Designing a nanobody against a Vibrio antibiotic biosynthesis monooxygenase family protein

Target protein, possibly a single domain: MFIAIYEFEVKAGRVEVFRHAWFEVTKYLHQYAGSLGSRLHDTQQPEVLLAYAQWPDEESWCTPKEIEDPNYHYYWRVMKDCLVASRTLHKLTTNTDYLQQQPFEN

Starting nanobody, numbered sequentially along the chain: QVQLQESGGGLVQAGGSLRLSCAASGSIDIFDDMGWYRQAPGKQREFVAISMFVTIGYAGSVKGRFTISRDNAKNTVYLQMNSLEPEDTAVYYCNVDKDSEDYWGQGTQVTVSA

This is the structural model for those sequences.
């Protein structure tokens, strides 16, 4: 499983707009591009957000897909217009997954 | 700052092919859009193709004939132009949209003779 960690510095006053745009972008990427979704996190800095994005493998993350839905293009542009900066902090391959909703058993 | 260097333009007969390249210097991330625009004399600059993260798009007039590709390791975007027509004659510009800023190359001339 491939994980990308992104950091987004968002323009002052645009954080809620960014959150909606990122939700829509993630939705289209999940439906059409093979994404397994994302988690968007607040940080200690109100205009700085961190995203955890999950993909089956690095190839699926790198392989271009054509999404012709004009709503995707609209939300991609809205997202980009909200940004002061963006960075890919990490490209990770999951070794072991310890996330569990039930208690671990001995 | 981002600096863009286009190459690959030239003169070609109708039906021919060309491959344009644009190398970006500086820090480019996968969220930075890279694309191609063109401008014929006396016309407005028009969109040709774009690479947006893991997605791509084309202008209707070039779809099926042109292919955009991107090499993230080299910070380079390519435009493979097949079945060229005289109407494709223009200066082709590389564009990078990074952090709400647009960066443009100097342009490369493509001339398609009948």
């Amino acid at each position: 499983m491939f994980i990308a960690i992104y950091e987004f510095e968002v323009k002052a006053g645009r954080v809620e707009v960014f959150r909606h745009a990122w939700f829509e972008v993630t939705k289209y990427l999940h439906q059409y591009a093979g994404s397994l979704g994302s988690r968007l996190h607040d940080t200690q800095q109100p205009e700085v957000l961190l995203a955890y994005a999950q993909w089956p493998d690095e190839e699926s993350w790198c392989t271009p897909k054509e999404i012709e839905d004009p709503n995707y293009h609209y939300y991609w542009r809205v997202m980009k217009d909200c940004l002061v900066a963006s960075r890919t902090l990490h490209k990770l391959t999951t070794n072991t997954d310890y996330l569990q909703q039930q208690p671990f058993e001995n | 700052q981002v600096q863009l260097q286009e190459s690959g333009g030239g003169l070609v007969q109708a039906g021919g092919s060309l491959r344009l390249s644009c190398a970006a210097s500086g820090s480019i991330d996968i969220f930075d859009d890279m694309g191609w625009y063109r401008q014929a004399p006396g016309k407005q600059r028009e969109f040709v193709a774009i690479s947006m993260f893991v997605t791509i798009g084309y202008a209707g007039s070039v779809k099926g004939r042109f292919t955009i590709s991107r090499d993230n390791a080299k910070n380079t975007v390519y435009l493979q132009m097949n079945s060229l027509e005289p109407e494709d004659t223009a200066v082709y510009y590389c564009n990078v949209d990074k952090d709400s800023e647009d960066y443009w190359g100097q342009g490369t001339q493509v001339t398609v003779s009948a």

Every structure here is a computed model, and every outcome is a prediction rather than a measurement.

1. In the starting binder, the initial baseline, CDR1 Phe31 nestles among target Tyr6, Phe8, Trp22, Trp76 and Met79, while CDR2 Ile56 lies against target Pro64 and Glu66. What does F31I+I56D do? Result: Predicted affinity decreases sharply. Of that cluster, Ile31 reaches only Tyr6 and Trp76, and Asp56 brings a negative charge near Glu66. An underfilled pocket and charge repulsion are both plausible causes.

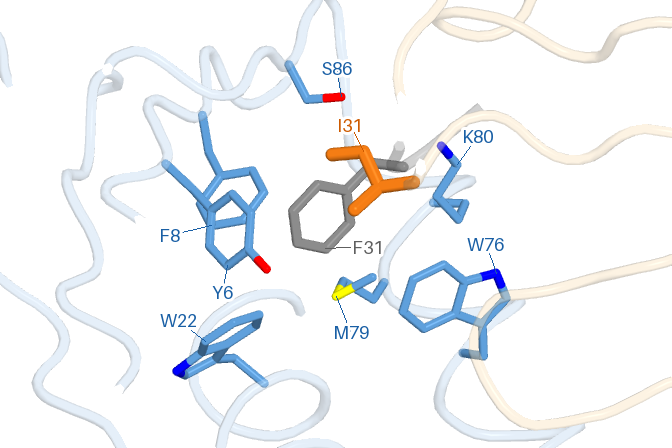
F31I beside target Tyr6, Phe8, Trp22 and Trp76, with the old side chain gray, the new one orange and target residues blue. Only one of the repeated predictions is pictured each time, with dashes for its possible hydrogen bonds; the description keeps to bonds found in a majority of the models.

2. Binder Ile30 rests on target Trp61, and binder Asp32 grazes target Lys80. How does I30R+F31I+D32F+I56L fare, changing them along with the previous two positions? Result: The mutant is far inferior by the score. It cannot be placed reliably on the target, so contacts offer no explanation, though it shares the loss of Phe31 with the previous mutant.

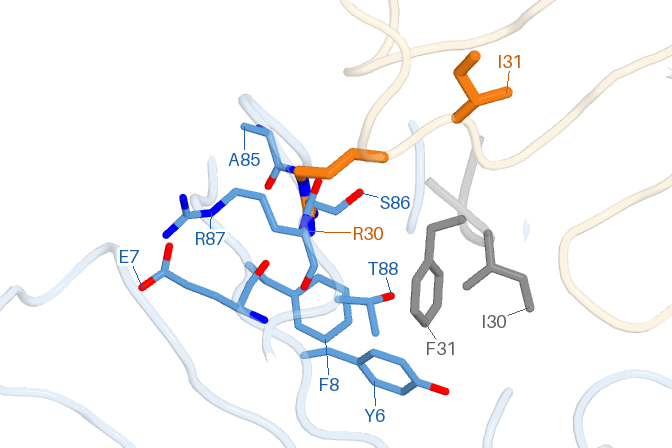
F31I and I30R, laid onto the baseline pose, near target Tyr6, Phe8 and Arg87.

3. Binder Asp29 hydrogen-bonds to target Thr88, and CDR3 Ser100 to target Lys11 and the backbone of Lys80 and Leu83. What follows from D29E+S100G? Result: Predicted affinity is essentially unchanged, and the baseline stays. Glu29 keeps a bond to the Thr88 backbone. Gly100 loses the serine's bonds, perhaps offset by a new salt bridge between binder Asp97 and target Lys80.

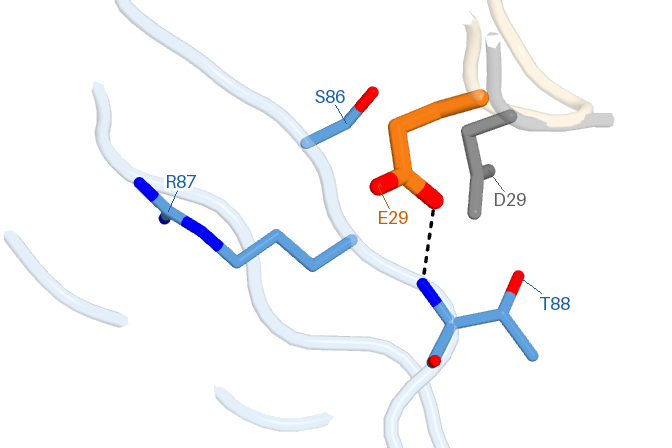
D29E beside target Ser86, Arg87 and Thr88.

4. CDR2 Met52 leans on target His73 and Trp76. What is the effect of M52T? Result: The replacement is predicted to destabilize the complex. The short, branched threonine hardly reaches Trp76, probably leaving these rings less well covered.

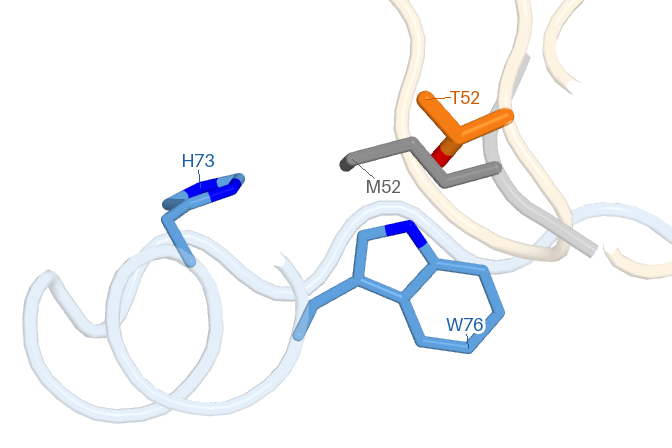
M52T with target His73 and Trp76.

5. Binder Phe53 and Val54 both contact target Trp55 and Trp61, binder Tyr58 skims target Glu66, and binder Asp99 bonds to the target's Ser86 backbone. How does F53W+V54W+Y58N+D99Y compare? Result: It is about level by the score and is not kept. Both new tryptophans hydrogen-bond to the Trp61 backbone, Asn58 has no stable partner, and Tyr99 lies along target Leu83 to Ser86. The site seems to accommodate larger rings without a net gain in this combination.

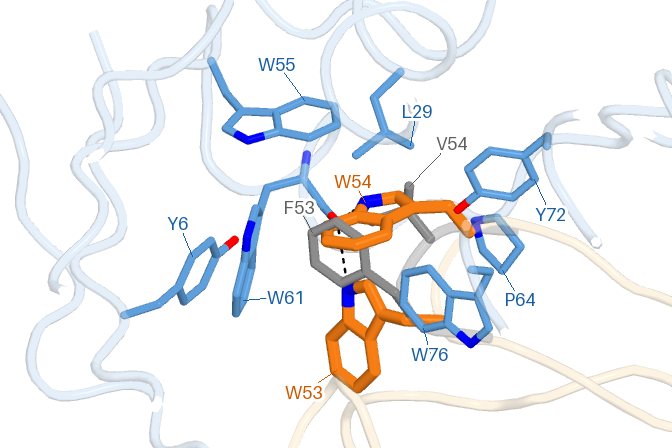
V54W and F53W among target Leu29, Trp55, Trp61 and Trp76.

6. Binder Asp33, Asp97 and Ser100 hydrogen-bond to target Trp76, Lys80 and Lys11 respectively, while binder Gly57 brushes target Glu66. What happens with D33L+G57S+D97E+S100T? Result: Predicted affinity holds roughly steady, leaving the baseline in place. Those bonds disappear, and Ser57 and Thr100 make only glancing contact. Leu33 packing against Trp76 and Lys80, and a salt bridge from Glu97 to target Arg77, may compensate.

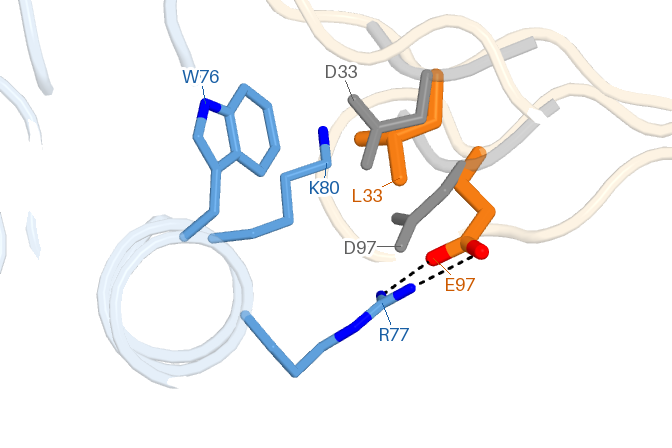
D33L and D97E near target Trp76, Arg77 and Lys80.

7. Binder Asp29 and Ser100 bond to target Thr88 and Lys11, while binder Asp32 sits near target Lys80 and Val54 meets target Trp55 and Trp61. What does D29W+D32Q+V54T+S100I bring? Result: The set is predicted to destabilize the complex severely. No dependable binding arrangement emerges, so the loss cannot be traced to any one replacement.

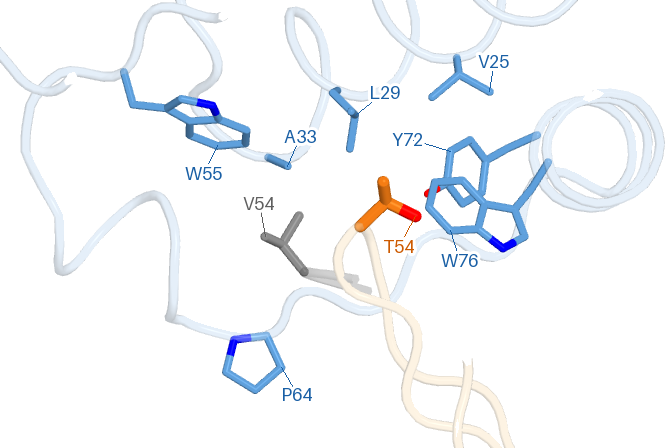
V54T, superimposed on the baseline pose, near target Leu29, Trp55 and Pro64.

8. Binder Phe53 sits among target Leu29, Trp55, Trp61 and Trp76, and binder Thr55 hydrogen-bonds to target Tyr72. What if they change together with Asp29 and Met52, the partners of target Thr88 and His73, in D29T+M52S+F53Y+T55F? Result: Predicted affinity increases, and this mutant becomes the baseline. Tyr53 stays in the hydrophobic pocket and bonds to the Trp61 backbone, while Phe55 meets target Glu68, Tyr72 and His73. Ser52 bonds to Trp76, and Thr29 makes only light contact. The added aromatic packing and polar anchors may explain the gain, but no replacement is tested alone.

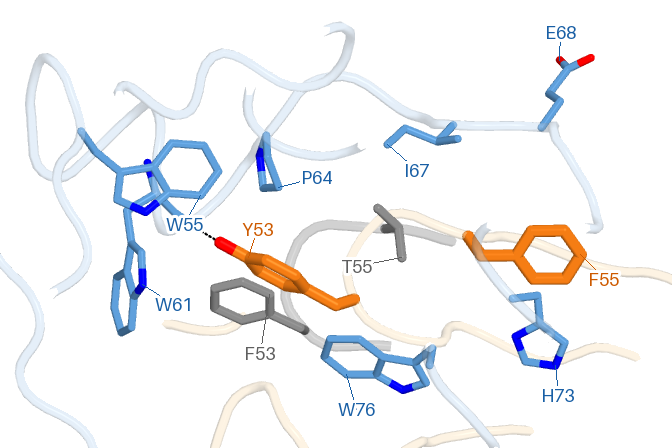
F53Y and T55F with target Trp55, Trp61, Glu68 and His73.

9. Binder Ser52 now bonds to target Trp76, while Ser100 only skirts target Lys11 and Lys80. How does S52H+S100T perform? Result: It is inferior by the score. His52 gains packing and hydrogen bonds with target His73 and Trp76, Thr100 remains peripheral, and binder Asp97 loses its salt bridge to Lys80. That loss may outweigh the added contacts.

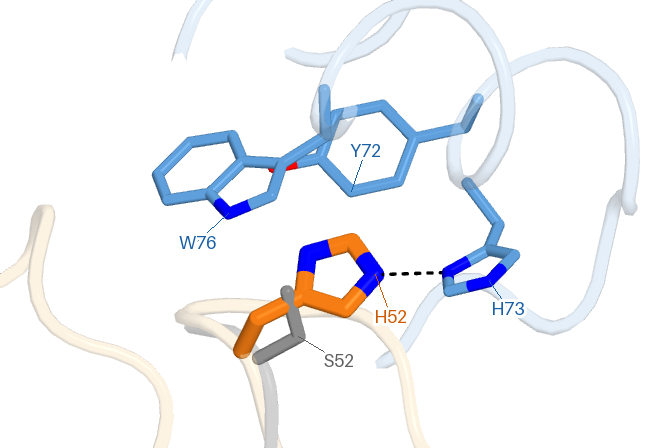
S52H beside target Tyr72, His73 and Trp76.

10. Binder Tyr53 bonds to the target's Trp61 backbone, and Phe55 covers target Tyr72 and His73. What does Y53F+F55V change? Result: Predicted affinity decreases. Phe53 occupies the same pocket but lacks the hydroxyl and its bond, and Val55 contacts target Ile67 and Tyr72 but misses His73. Either loss could be responsible.

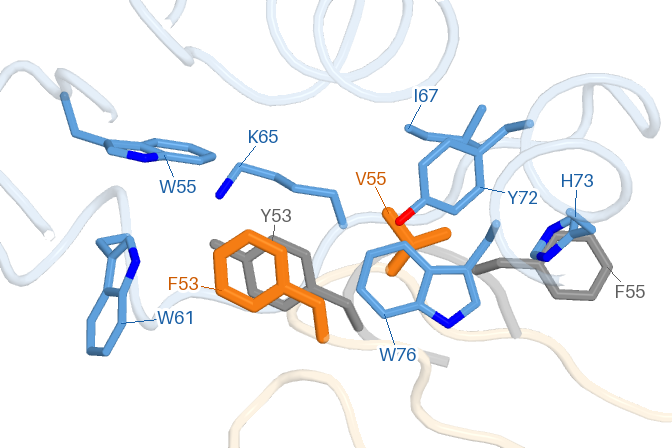
Y53F and F55V among target Trp61, Ile67, Tyr72 and His73.

11. Binder Val54 touches target Leu29, Pro64, Ile67 and Tyr72, and pairs backbone to backbone with Ile67. What comes of V54G? Result: The replacement is predicted to stabilize the complex and is carried forward. Gly54 keeps only the backbone bond, while the backbone of binder Tyr53 gains one to Tyr72. Glycine may let the loop settle differently, making up for the lost packing.

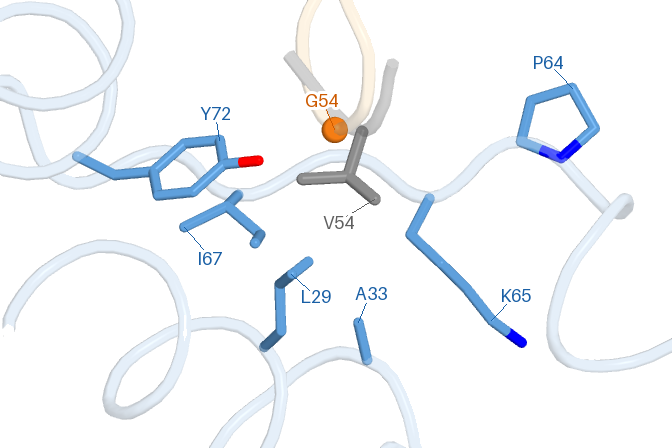
V54G with target Leu29, Pro64, Ile67 and Tyr72.

12. CDR1 Asp33 hydrogen-bonds to target Trp76, forms a salt bridge with Arg77 and lies against Lys80. How does D33T fare? Result: Predicted affinity decreases steeply. Thr33 retains only a faint touch on Lys80. Threonine probably supplies neither aspartate's polar interactions nor the packing that leucine offered in mutant 6.

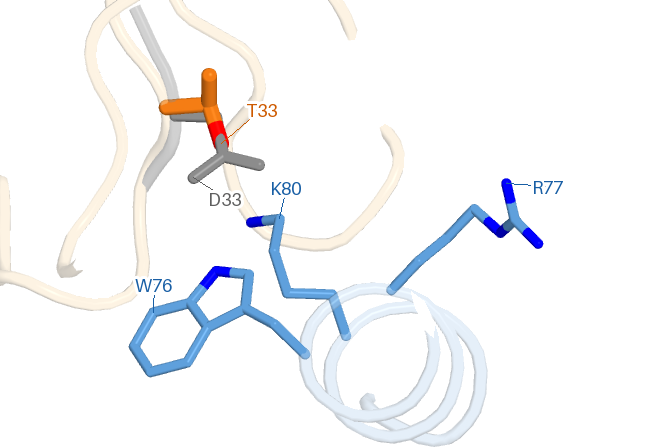
D33T beside target Trp76, Arg77 and Lys80.

13. Binder Gly54 holds target Ile67 through its backbone alone. What is the effect of G54L? Result: The mutant is inferior by the score. Leu54 keeps that bond and adds packing against target Leu29, Pro64, Ile67 and Tyr72, but binder Ser52 loses its packing against target Trp76. Accommodating leucine may disturb the neighboring loop residues.

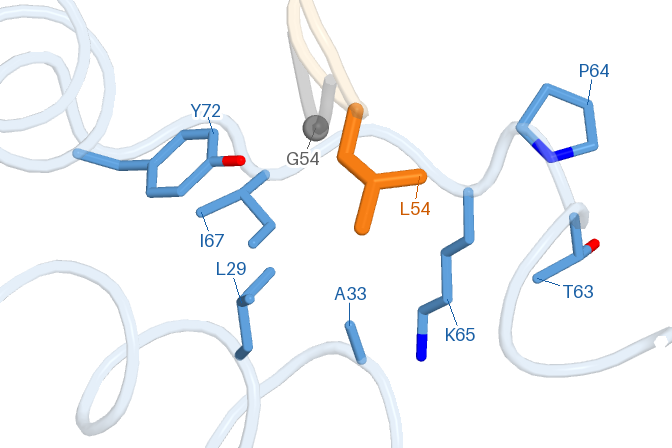
G54L among target Leu29, Pro64, Ile67 and Tyr72.

14. Binder Ile30 contacts target Trp61, Asp32 grazes target Lys80, Asp33 engages target Trp76 and Arg77, and Ser52 rests on that same tryptophan. What does I30V+D32E+D33N+S52R do? Result: It is predicted to destabilize the complex greatly. Val30 and Glu32 largely preserve their contacts, but neutral Asn33 loses the hydrogen bond and salt bridge, and Arg52 approaches Arg77. Removing an acid and adding a base probably both suit this positive patch poorly.

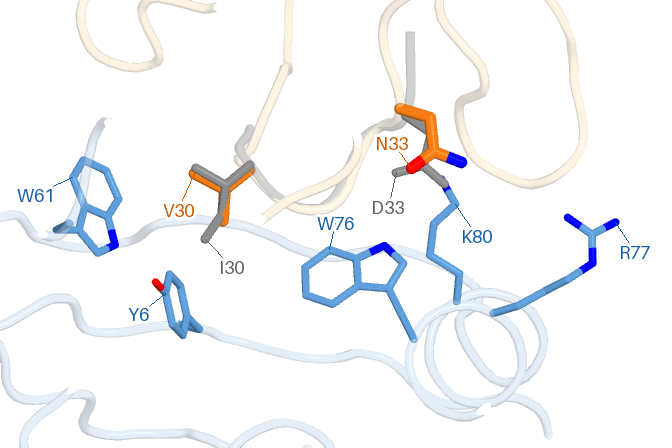
I30V and D33N with target Tyr6, Trp61, Trp76 and Arg77.

15. Binder Gly54 still makes just its backbone bond to target Ile67. How does G54I compare? Result: The two are about even by the score, so glycine stays. Ile54 packs against target Leu29, Ala33, Pro64, Ile67 and Tyr72, but binder Tyr53 loses its backbone bond to Tyr72, and the effects may cancel. Given leucine's outcome, shape seems to matter here beyond size alone.

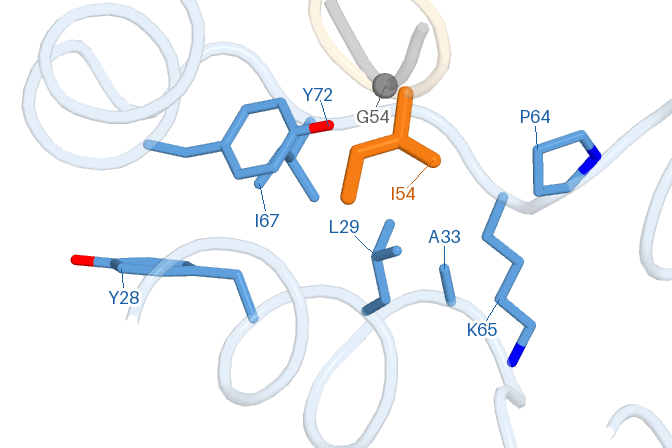
G54I near target Leu29, Ala33, Pro64 and Ile67.

16. Binder Phe55 lies across target Tyr72, His73 and Trp76, while Ile56 now scarcely meets target Glu66. What follows from F55I+I56A? Result: Predicted affinity changes little, and the mutant is not adopted. Ile55 contacts the same rings and Ala56 stays marginal, suggesting that position 55 need not be aromatic.

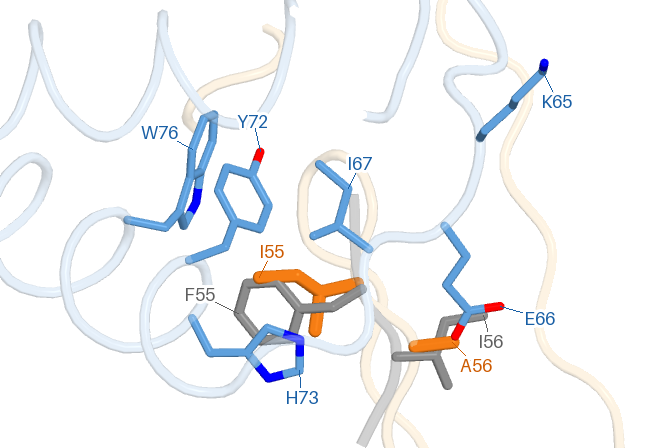
F55I and I56A beside target Glu66, Tyr72, His73 and Trp76.

17. In CDR3, Asp97 pairs with target Arg77 and Asp99 bonds to target Ser86; in CDR1, Ile30 and Asp32 adjoin target Trp61 and Lys80. What happens with I30V+D32K+D97Q+D99L? Result: The mutant is far inferior by the score, and its position on the target is uncertain. Removing acids and adding lysine near a basic surface may be costly, but there are no reliable contacts to confirm this.

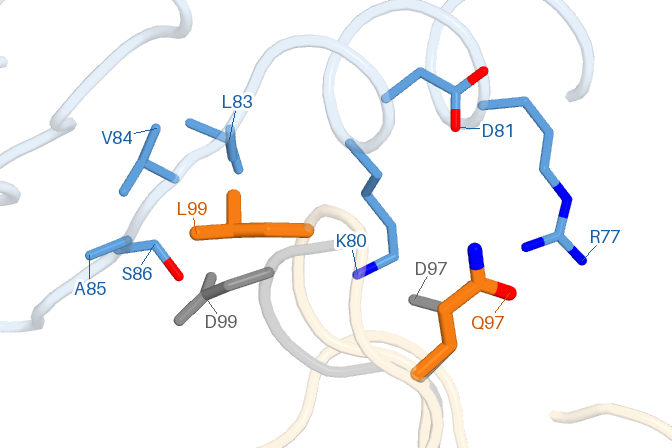
D99L and D97Q, overlaid on the baseline pose, near target Arg77, Lys80 and Ser86.

18. Binder Phe55 contacts target Tyr72, His73 and Trp76, whereas CDR3 Glu101 has no consistent partner. How does F55I+E101R fare? Result: It is superior by the score and becomes the baseline. Ile55 preserves those contacts, Arg101 just brushes target Val84, and binder Tyr53 gains packing against target Trp61 and Pro64. Since F55I was neutral alongside I56A, Arg101 may contribute, although its contacts do not show how.

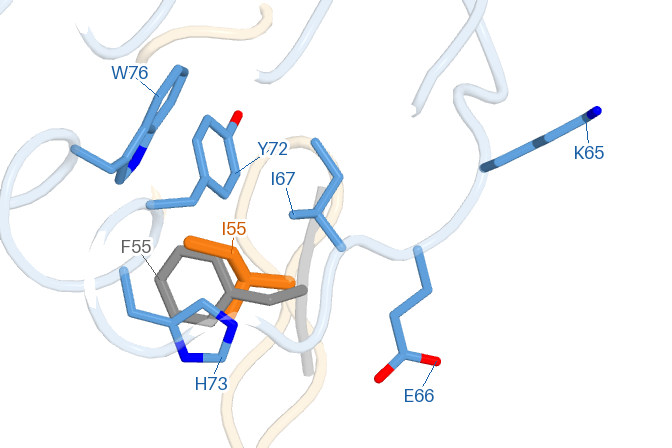
F55I with target Tyr72, His73 and Trp76.

The best design overall carries D29T+M52S+F53Y+V54G+T55I+E101R. Its modeled interface is confident, and its predicted affinity is far above that of the starting nanobody.

Final sequence: QVQLQESGGGLVQAGGSLRLSCAASGSITIFDDMGWYRQAPGKQREFVAISSYGIIGYAGSVKGRFTISRDNAKNTVYLQMNSLEPEDTAVYYCNVDKDSRDYWGQGTQVTVSA

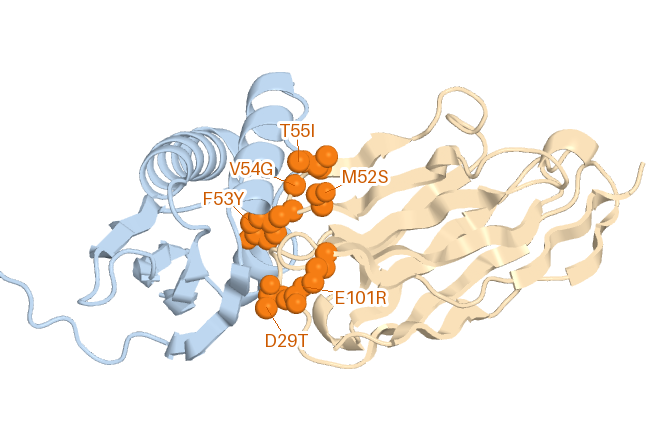
The whole final complex, with the target pale blue, the binder pale orange and side chains that differ from the start as orange spheres.

The predictions favor a binder with two aromatic anchors: Phe31 in the pocket formed by target Tyr6, Phe8, Trp22, Trp76 and Met79, and Tyr53, which combines hydrophobic packing with a bond to the target's Trp61 backbone. Nearby in CDR2, they favor serine at 52, glycine at 54 with isoleucine about equal, and a substantial hydrophobic side chain, isoleucine or phenylalanine, at 55. Support for the choices at 31, 52, 53 and 55 comes from combined replacements and is therefore less direct.

Around this core, the models favor binder Asp33 and an acid at 97 facing target Trp76, Arg77 and Lys80. Binder Asp99 and Ser100 add hydrogen bonds but appear more replaceable. The clearest things to avoid are threonine at 33 or 52 and leucine at 54. The combined mutants also argue against shrinking Phe31, placing an acid beside target Glu66 or a base beside target Arg77, and stripping several acids from the binder's loops at once.